The target is a TF-B3 domain-containing protein from tomato (Solanum lycopersicum): GRRKAITCKVRNVHDKYGADIFRSGRATQPKNPYFVAKMRAKMRNQLYVPIDVVRDYKLELPPTMIIRDSVGREFETKVNKWSNGTTWLVGGWRNLCRWNLVEKDDRCICEFVRGKCGRVLYLQIQVLYEGSNSHRNNK

The starting binder is a nanobody (VHH): QVQLQESGGGLVQAGGSLRLSCAASGNTFSILSAGWYRQAPGKEREFVAGILDDETEYADSVKGRFTISRDNAKNTVYLQMNSLKPEDTAVYYCAAIFRGLRWRYWGQGTQVTVSS

Co-folded model of the target and the binder:
């Protein structure tokens, strides 16, 4: 039978930068909770996790979590919760960005992969490079 | 069109050595970031070694035995594999991100078989 999941994905902040990507088929929309980040200057040092994504999917983020790039390489990152209520990934995020050559205006699809109990196992990252036109079937 | 070609795979006895090469062809785009990955039958592909500028990184299972390097003039990346073990048996793939293209390209893979 159908599992009990959050029944509706609100097309809001966490889907702001992803709609054209998924509509055009440049990437597959994740089946797990996700957000799409558009990289601004200096966002390679820290990644904001939208508060509505955490709230709407009832995510419990540990103080340290694993992020995984598209080729399965894992980075341990800190989860900083700031006094203004925002959540940021630091440390391992910078390393992932560095090894994947993430630059300003690239977009990152950030999917929370959860286990049987709904506990986040890792954050799966797919980088969409700006300036990359058609895909030449190089996956 | 850009292509990556691996070479240097083969059959080797445990304790032996092999050197894999990954050469870019078809165009003269410089390699920015490169890595070696491997996949044994029935297993997921796993990271082996990566190189970015003068920085290298290795999977724990190969540290001290494998060395990644590159020759920018030849647009080629190497993997020196020493003290090979039967568990290193896999198809080894090269992957790279090129300056100006900003997409990850994969080679076709080369078989490495380590006999006991």
């Amino acid at each position: 039978g159908r599992r009990k999941a959050i029944t509706c994905k609100v097309r809001n902040v966490h889907d702001k930068y992803g709609a054209d990507i998924f509509r055009s088929g440049r990437a597959t929309q994740p089946k797990n909770p996700y957000f799409v980040a558009k990289m601004r200057a200096k966002m390679r040092n820290q990644l904001y996790v939208p508060i509505d994504v955490v709230r709407d999917y009832k995510l419990e983020l540990p103080p340290t979590m694993i992020i995984r790039d598209s080729v399965g390489r894992e980075f341990e990152t800190k989860v900083n919760k700031w006094s203004n209520g925002t959540t940021w990934l630091v440390g391992g995020w910078r390393n992932l960005c560095r090894w994947n050559l993430v630059e300003k205006d690239d977009r990152c699809i950030c999917e929370f992969v959860r286990g049987k109990c709904g506990r986040v196992l890792y954050l799966q990252i797919q980088v969409l490079y700006e300036g990359s036109n058609s895909h030449r079937n190089n996956k | 069109q850009v292509q990556l070609q691996e070479s240097g795979g083969g059959l080797v006895q445990a304790g032996g050595s092999l050197r894999l090469s990954c050469a870019a062809s078809g165009n003269t785009f410089s390699i920015l970031s490169a890595g070696w990955y491997r996949q044994a039958p029935g297993k997921e592909r796993e990271f082996v070694a990566g190189i970015l500028d003068d920085e290298t990184e290795y999977a724990d299972s190969v540290k001290g035995r494998f060395t990644i390097s590159r020759d920018n003039a030849k647009n080629t990346v190497y993997l020196q594999m020493n003290s090979l073990k039967p568990e290193d048996t896999a198809v080894y793939y090269c992957a790279a991100i090129f300056r100006g293209l900003r997409w990850r390209y994969w080679g076709q893979g080369t078989q490495v078989t380590v006999s006991s």

The site includes the target's helical Arg98, Trp99 and Asn100, the following loop with Leu101 and Glu103, and a loop and strand running from Val71 to Phe75. Numbering is sequential along each chain and follows no antibody scheme. All structures and binding effects described here come from computation, not measurement. Each round mutates the parent sequence, the best design so far.

Round 1 makes L32K and S33V in CDR1. The binder's Leu32 rests against target Leu101, while its Ser33 only grazes target Trp99 and Leu101. Is it true, as a colleague thinks, that predicted binding is poorer? No, it is far stronger, and the variant becomes the parent sequence. Lys32 keeps the Leu101 contact, and Val33 packs against both target residues. Valine's nonpolar branch plausibly suits this patch better than a hydroxyl, though neither mutation is tested alone.

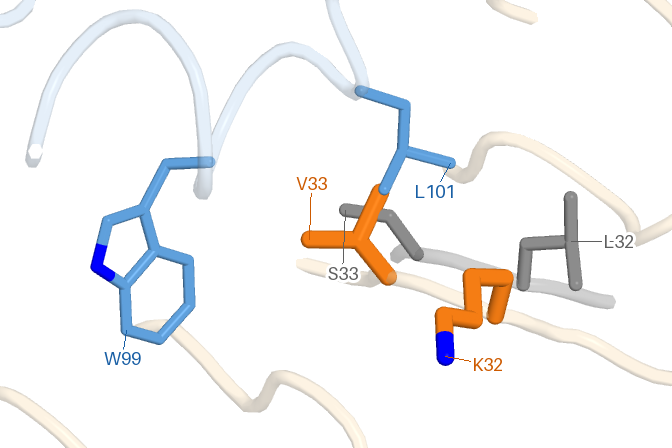
S33V and L32K beside target Trp99 and Leu101, with old side chains gray, new ones orange and target residues blue. The close-ups each come from a single predicted structure, whose polar contacts are dashed; some don't hold up in repeat predictions, and the text doesn't count them.

Round 2 makes I97V in CDR3, where the isoleucine contacts target Asn100 and Leu101. Is the variant a weaker or stronger partner in the model? Weaker, it appears, so the parent sequence stays. Valine, one carbon shorter, reaches Leu101 but no longer Asn100, which may account for the cost in this pose.

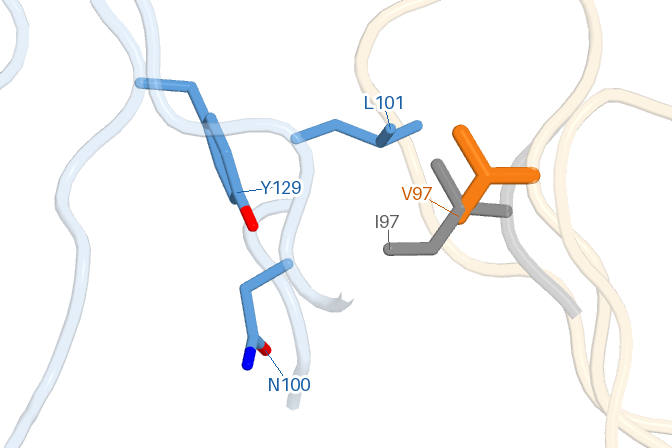
I97V with target Asn100, Leu101 and Tyr129.

Round 3 makes E57L in CDR2. The glutamate forms a salt bridge with target Arg73 and lies against target Trp99. Is predicted binding lost? No, it improves, and the mutation is kept. Leu57 packs against target Arg73, Phe75 and Trp99, suggesting that this aromatic patch rewards nonpolar contact more than a charge pair.

The pose also shifts. Binder Phe47 gains contact with target Gly72, while binder Val33 loses its packing against target Leu101. The binder's Ile97 and Arg104 both let go of target Asn100, and Arg104 now sits near the like charge of target Arg73.

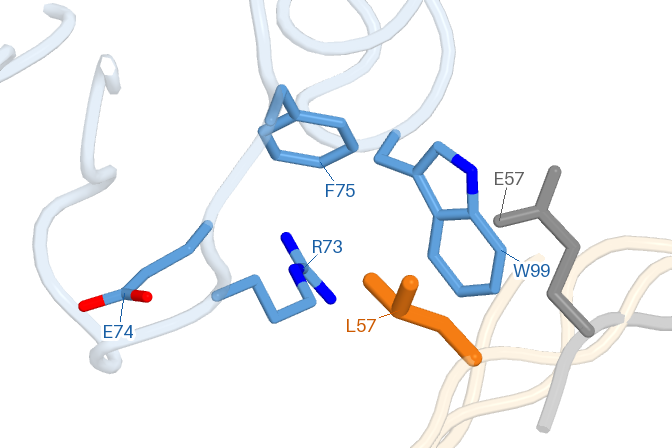
E57L with target Arg73, Glu74, Phe75 and Trp99.

Round 4 combines E55D, I97V, L101S and W103E. Binder Glu55 pairs with target Arg98 and touches Trp99, Ile97 contacts target Leu101, and Trp103 lies against target His135. The binder's own Leu101 has no steady partner. What do these mutations do to predicted affinity? They raise it, and all four carry forward.

Asp55 and Val97 keep their predecessors' contacts, Ser101 grazes target Leu101, and the binder's new Glu103 grazes target Asn137. Binder Arg102 gains packing against target Leu101. No single mutation can take the credit. I97V may be tolerable now because the Asn100 contact is already gone, or the others may outweigh its cost.

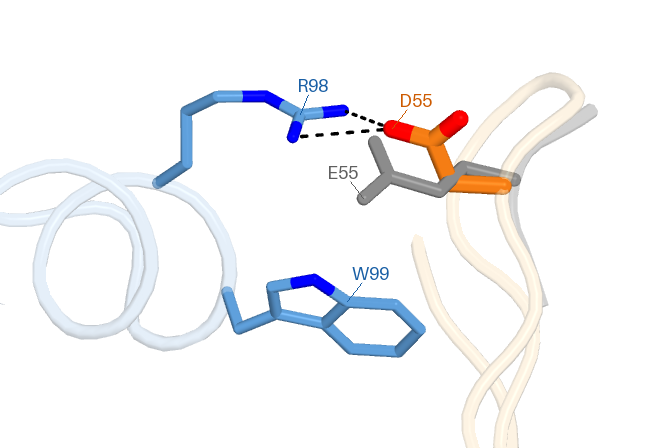
E55D with target Arg98 and Trp99.

Round 5 makes I51T and S101P. Binder Ile51 only brushes target Trp99, as binder Ser101 does target Leu101. True or false: the variant is expected to bind less tightly. False; predicted binding is roughly equal, and the parent sequence stays. Thr51 still brushes Trp99, Pro101 has no lasting contact, and binder Val97 loses its packing against target Leu101. Both mutated positions seem marginal to the interface.

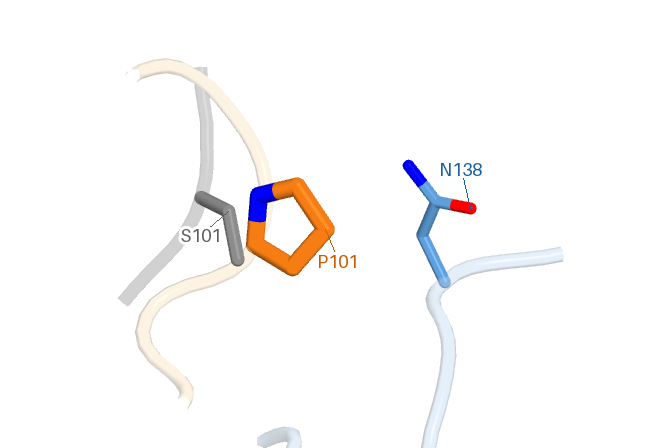
S101P with target Asn138.

Round 6 makes K32I and L52F. Binder Lys32 lies against target Leu101, and Leu52 in CDR2 against target Arg98 and Trp99. Suppose someone claims that the variant is a better predicted binder. Should we agree? No, it comes out about equal and is not adopted. Phe52 keeps both contacts and adds Leu101, which Ile32 now hardly reaches. A gain and a loss may cancel, or both may matter little.

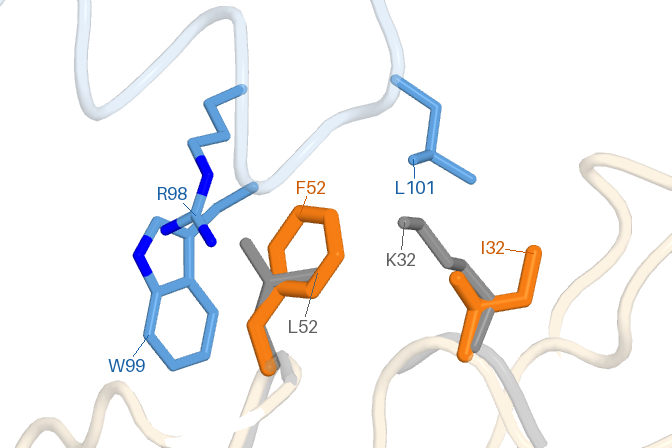
L52F and K32I with target Arg98, Trp99 and Leu101.

Round 7 combines K32Y, T56Y, S101V and R102Y. Binder Lys32 contacts target Leu101, while Thr56 and Ser101 skim target Trp99 and Leu101, respectively. Binder Arg102 hydrogen-bonds to the backbone of target Leu101, packs against target Leu101, Glu103 and Tyr129, and forms salt bridges with target Glu103 and Asp106. A colleague expects poorer binding; does the prediction agree? Yes, by a wide margin, and the parent sequence stays. The variant cannot be placed reliably on the target. Tyrosine cannot reproduce arginine's salt bridges, which makes R102Y a likely contributor, but the other mutations may share the blame.

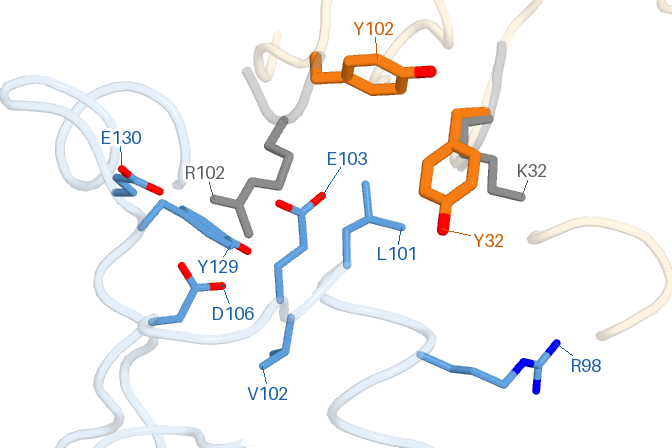
R102Y and K32Y, overlaid on the parent's pose, with target residues including Leu101, Glu103, Asp106 and Tyr129.

Round 8 makes G50L and L52P in CDR2. Gly50 lightly touches target Trp99, and Leu52 rests on target Arg98 and Trp99. Is the modelled variant a weaker or stronger partner? Much weaker, it appears, and it is discarded. It docks differently, with Leu50 against target Leu101 and Pro52 just reaching target Arg44 and Glu103. Added bulk at 50 and proline's constrained backbone at 52 could each disturb the fit around Trp99.

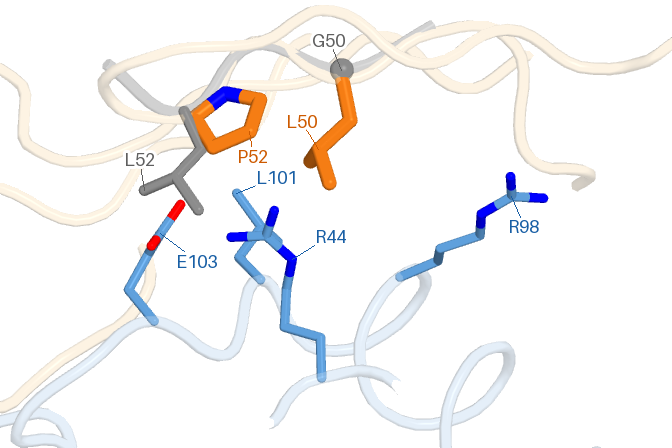
L52P and G50L, with the parent overlaid on the variant's pose, beside target Arg44, Arg98, Leu101 and Glu103.

Round 9 combines L52I, L57K, R102I and E103Q. The binder's two leucines share target Trp99, with Leu52 also on Arg98 and Leu57 on Arg73 and Phe75. Binder Arg102 holds its network around target Glu103 and Asp106, and the binder's own Glu103 grazes target Asn137. Is binding lost in the prediction? Yes, it declines sharply, so none of these is kept. No dependable pose emerges. Lysine would bring a positive charge near Arg73, and isoleucine at 102 cannot form salt bridges, but these possible causes are not separated.

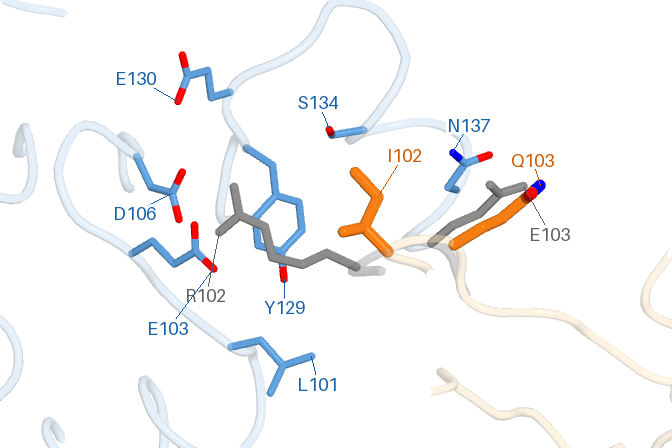
R102I and E103Q, overlaid on the parent's pose, with target residues including Glu103, Asp106, Tyr129 and Asn137.

Round 10 makes E103G, removing the binder side chain that skims target Asn137. What does this do to computed affinity? It leaves it about where it was, and the parent sequence stays. Gly103 makes no steady contact, so the glutamate probably adds little at this edge of the site.

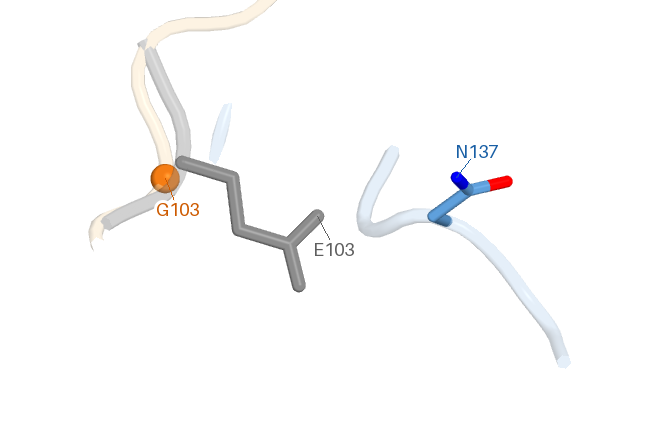
E103G with target Asn137.

Round 11 makes L52P alone, replacing the leucine that lies against target Arg98 and Trp99. True or false: the variant is predicted to bind less tightly. True, far less tightly, and it is set aside. The model finds no trustworthy placement. Since phenylalanine appears acceptable here, the likely trouble is proline's short reach, restricted backbone or missing amide hydrogen.

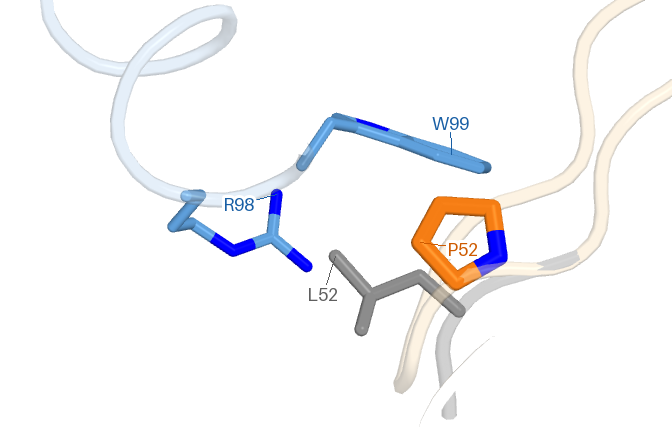
L52P, overlaid on the parent's pose, with target Arg98 and Trp99.

Round 12 makes L52F and D55F. Both original binder residues contact target Arg98 and Trp99, and Asp55 forms a salt bridge with that arginine. The claim is that the variant binds better in the model: agree or disagree? Disagree; it is about equal, and the parent sequence stays. Phe52 keeps both contacts, while Phe55 packs only against Arg98. The salt bridge seems dispensable here, perhaps because aromatic packing against arginine compensates.

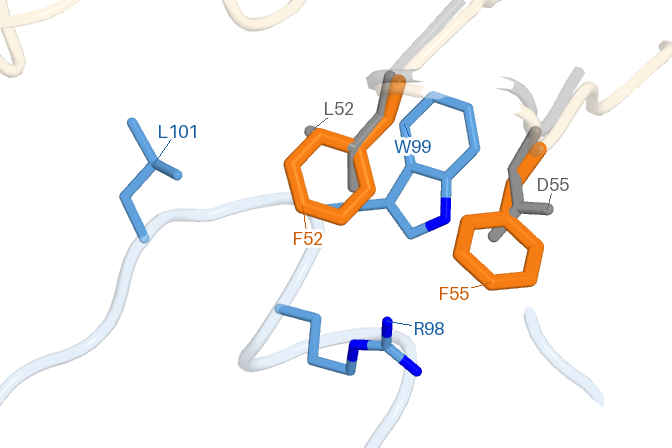
L52F and D55F with target Arg98, Trp99 and Leu101.

Round 13 makes G50S, at the binder glycine that lightly touches target Trp99. Is a colleague correct to think that predicted binding falls? Yes, it falls steeply, and the mutation is dropped. There is no reliable pose, so contacts cannot explain the result. That even serine is so costly suggests a lack of room or a need for glycine's backbone freedom.

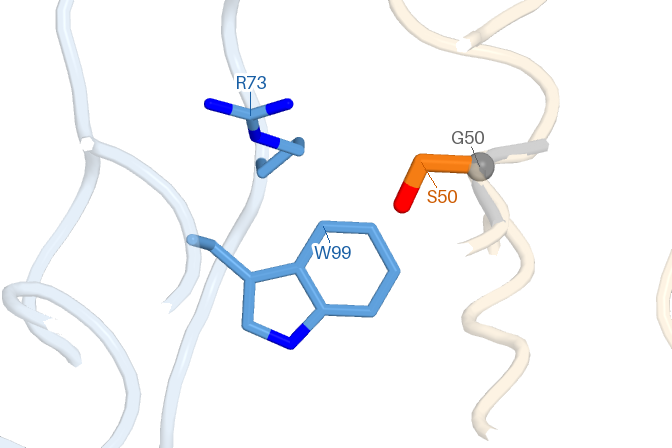
G50S, overlaid on the parent's pose, with target Arg73 and Trp99.

Round 14 makes G50I and D55V. Binder Gly50 skims target Trp99, while Asp55 rests on it and pairs with target Arg98. Is this a weaker or stronger predicted partner? Far weaker, it appears, and the parent sequence stays. Again the model cannot settle on a placement. Losing glycine is the likelier cause, given G50S and the tolerated replacement of Asp55 in round 12, though Val55 is not tested alone.

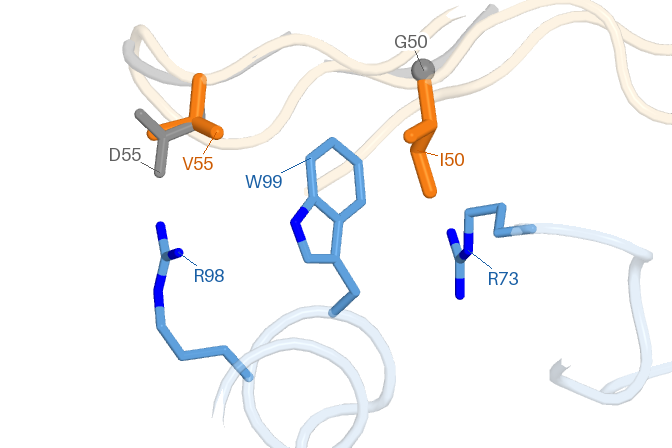
D55V and G50I, overlaid on the parent's pose, with target Arg73, Arg98 and Trp99.

Round 15 makes E103D, shortening the binder's acidic side chain that brushes target Asn137. Is modelled binding lost? No, it is preserved at about the same level, and the parent sequence stays. Asp103 has no lasting target contact, which fits a peripheral position.

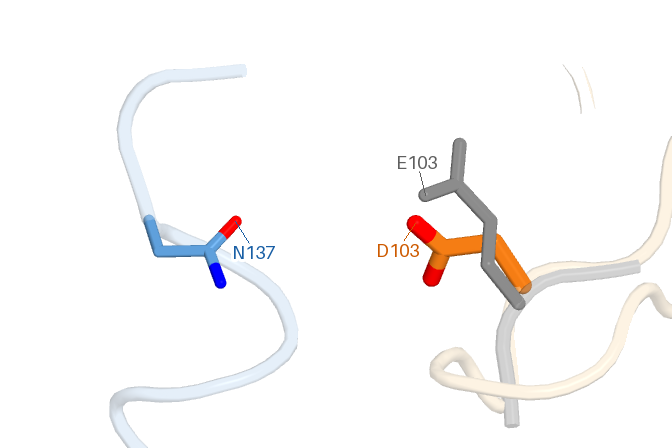
E103D with target Asn137.

The best design is the one from round 4, predicted to bind far better than the start, with a confidently modelled interface. It carries L32K, S33V, E55D, E57L, I97V, L101S and W103E: QVQLQESGGGLVQAGGSLRLSCAASGNTFSIKVAGWYRQAPGKEREFVAGILDDDTLYADSVKGRFTISRDNAKNTVYLQMNSLKPEDTAVYYCAAVFRGSRERYWGQGTQVTVSS

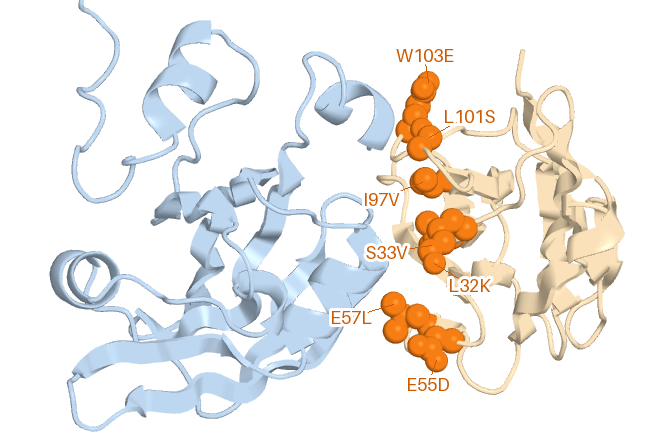
The whole final complex, with the target pale blue, the binder pale orange and side chains that differ from the start as orange spheres.

The predictions favor nonpolar packing around target Trp99, supplied by binder Val33, Leu57 and leucine or phenylalanine at 52, with glycine retained at 50. Binder Lys32 and Val97 cover target Leu101, while framework Tyr37 and Phe47 meet the target's stretch from Val71 to Arg73. Arginine appears to suit binder position 102, reaching target Glu103, Asp106 and the Leu101 backbone, although it is only ever replaced alongside other mutations. Binder position 55 can apparently meet target Arg98 with an acidic or aromatic side chain, and binder positions 101 and 103 seem permissive. The predictions argue against adding a side chain at 50, placing proline at 52, shortening Ile97 while it still reaches target Asn100 and, less certainly, giving up Arg102.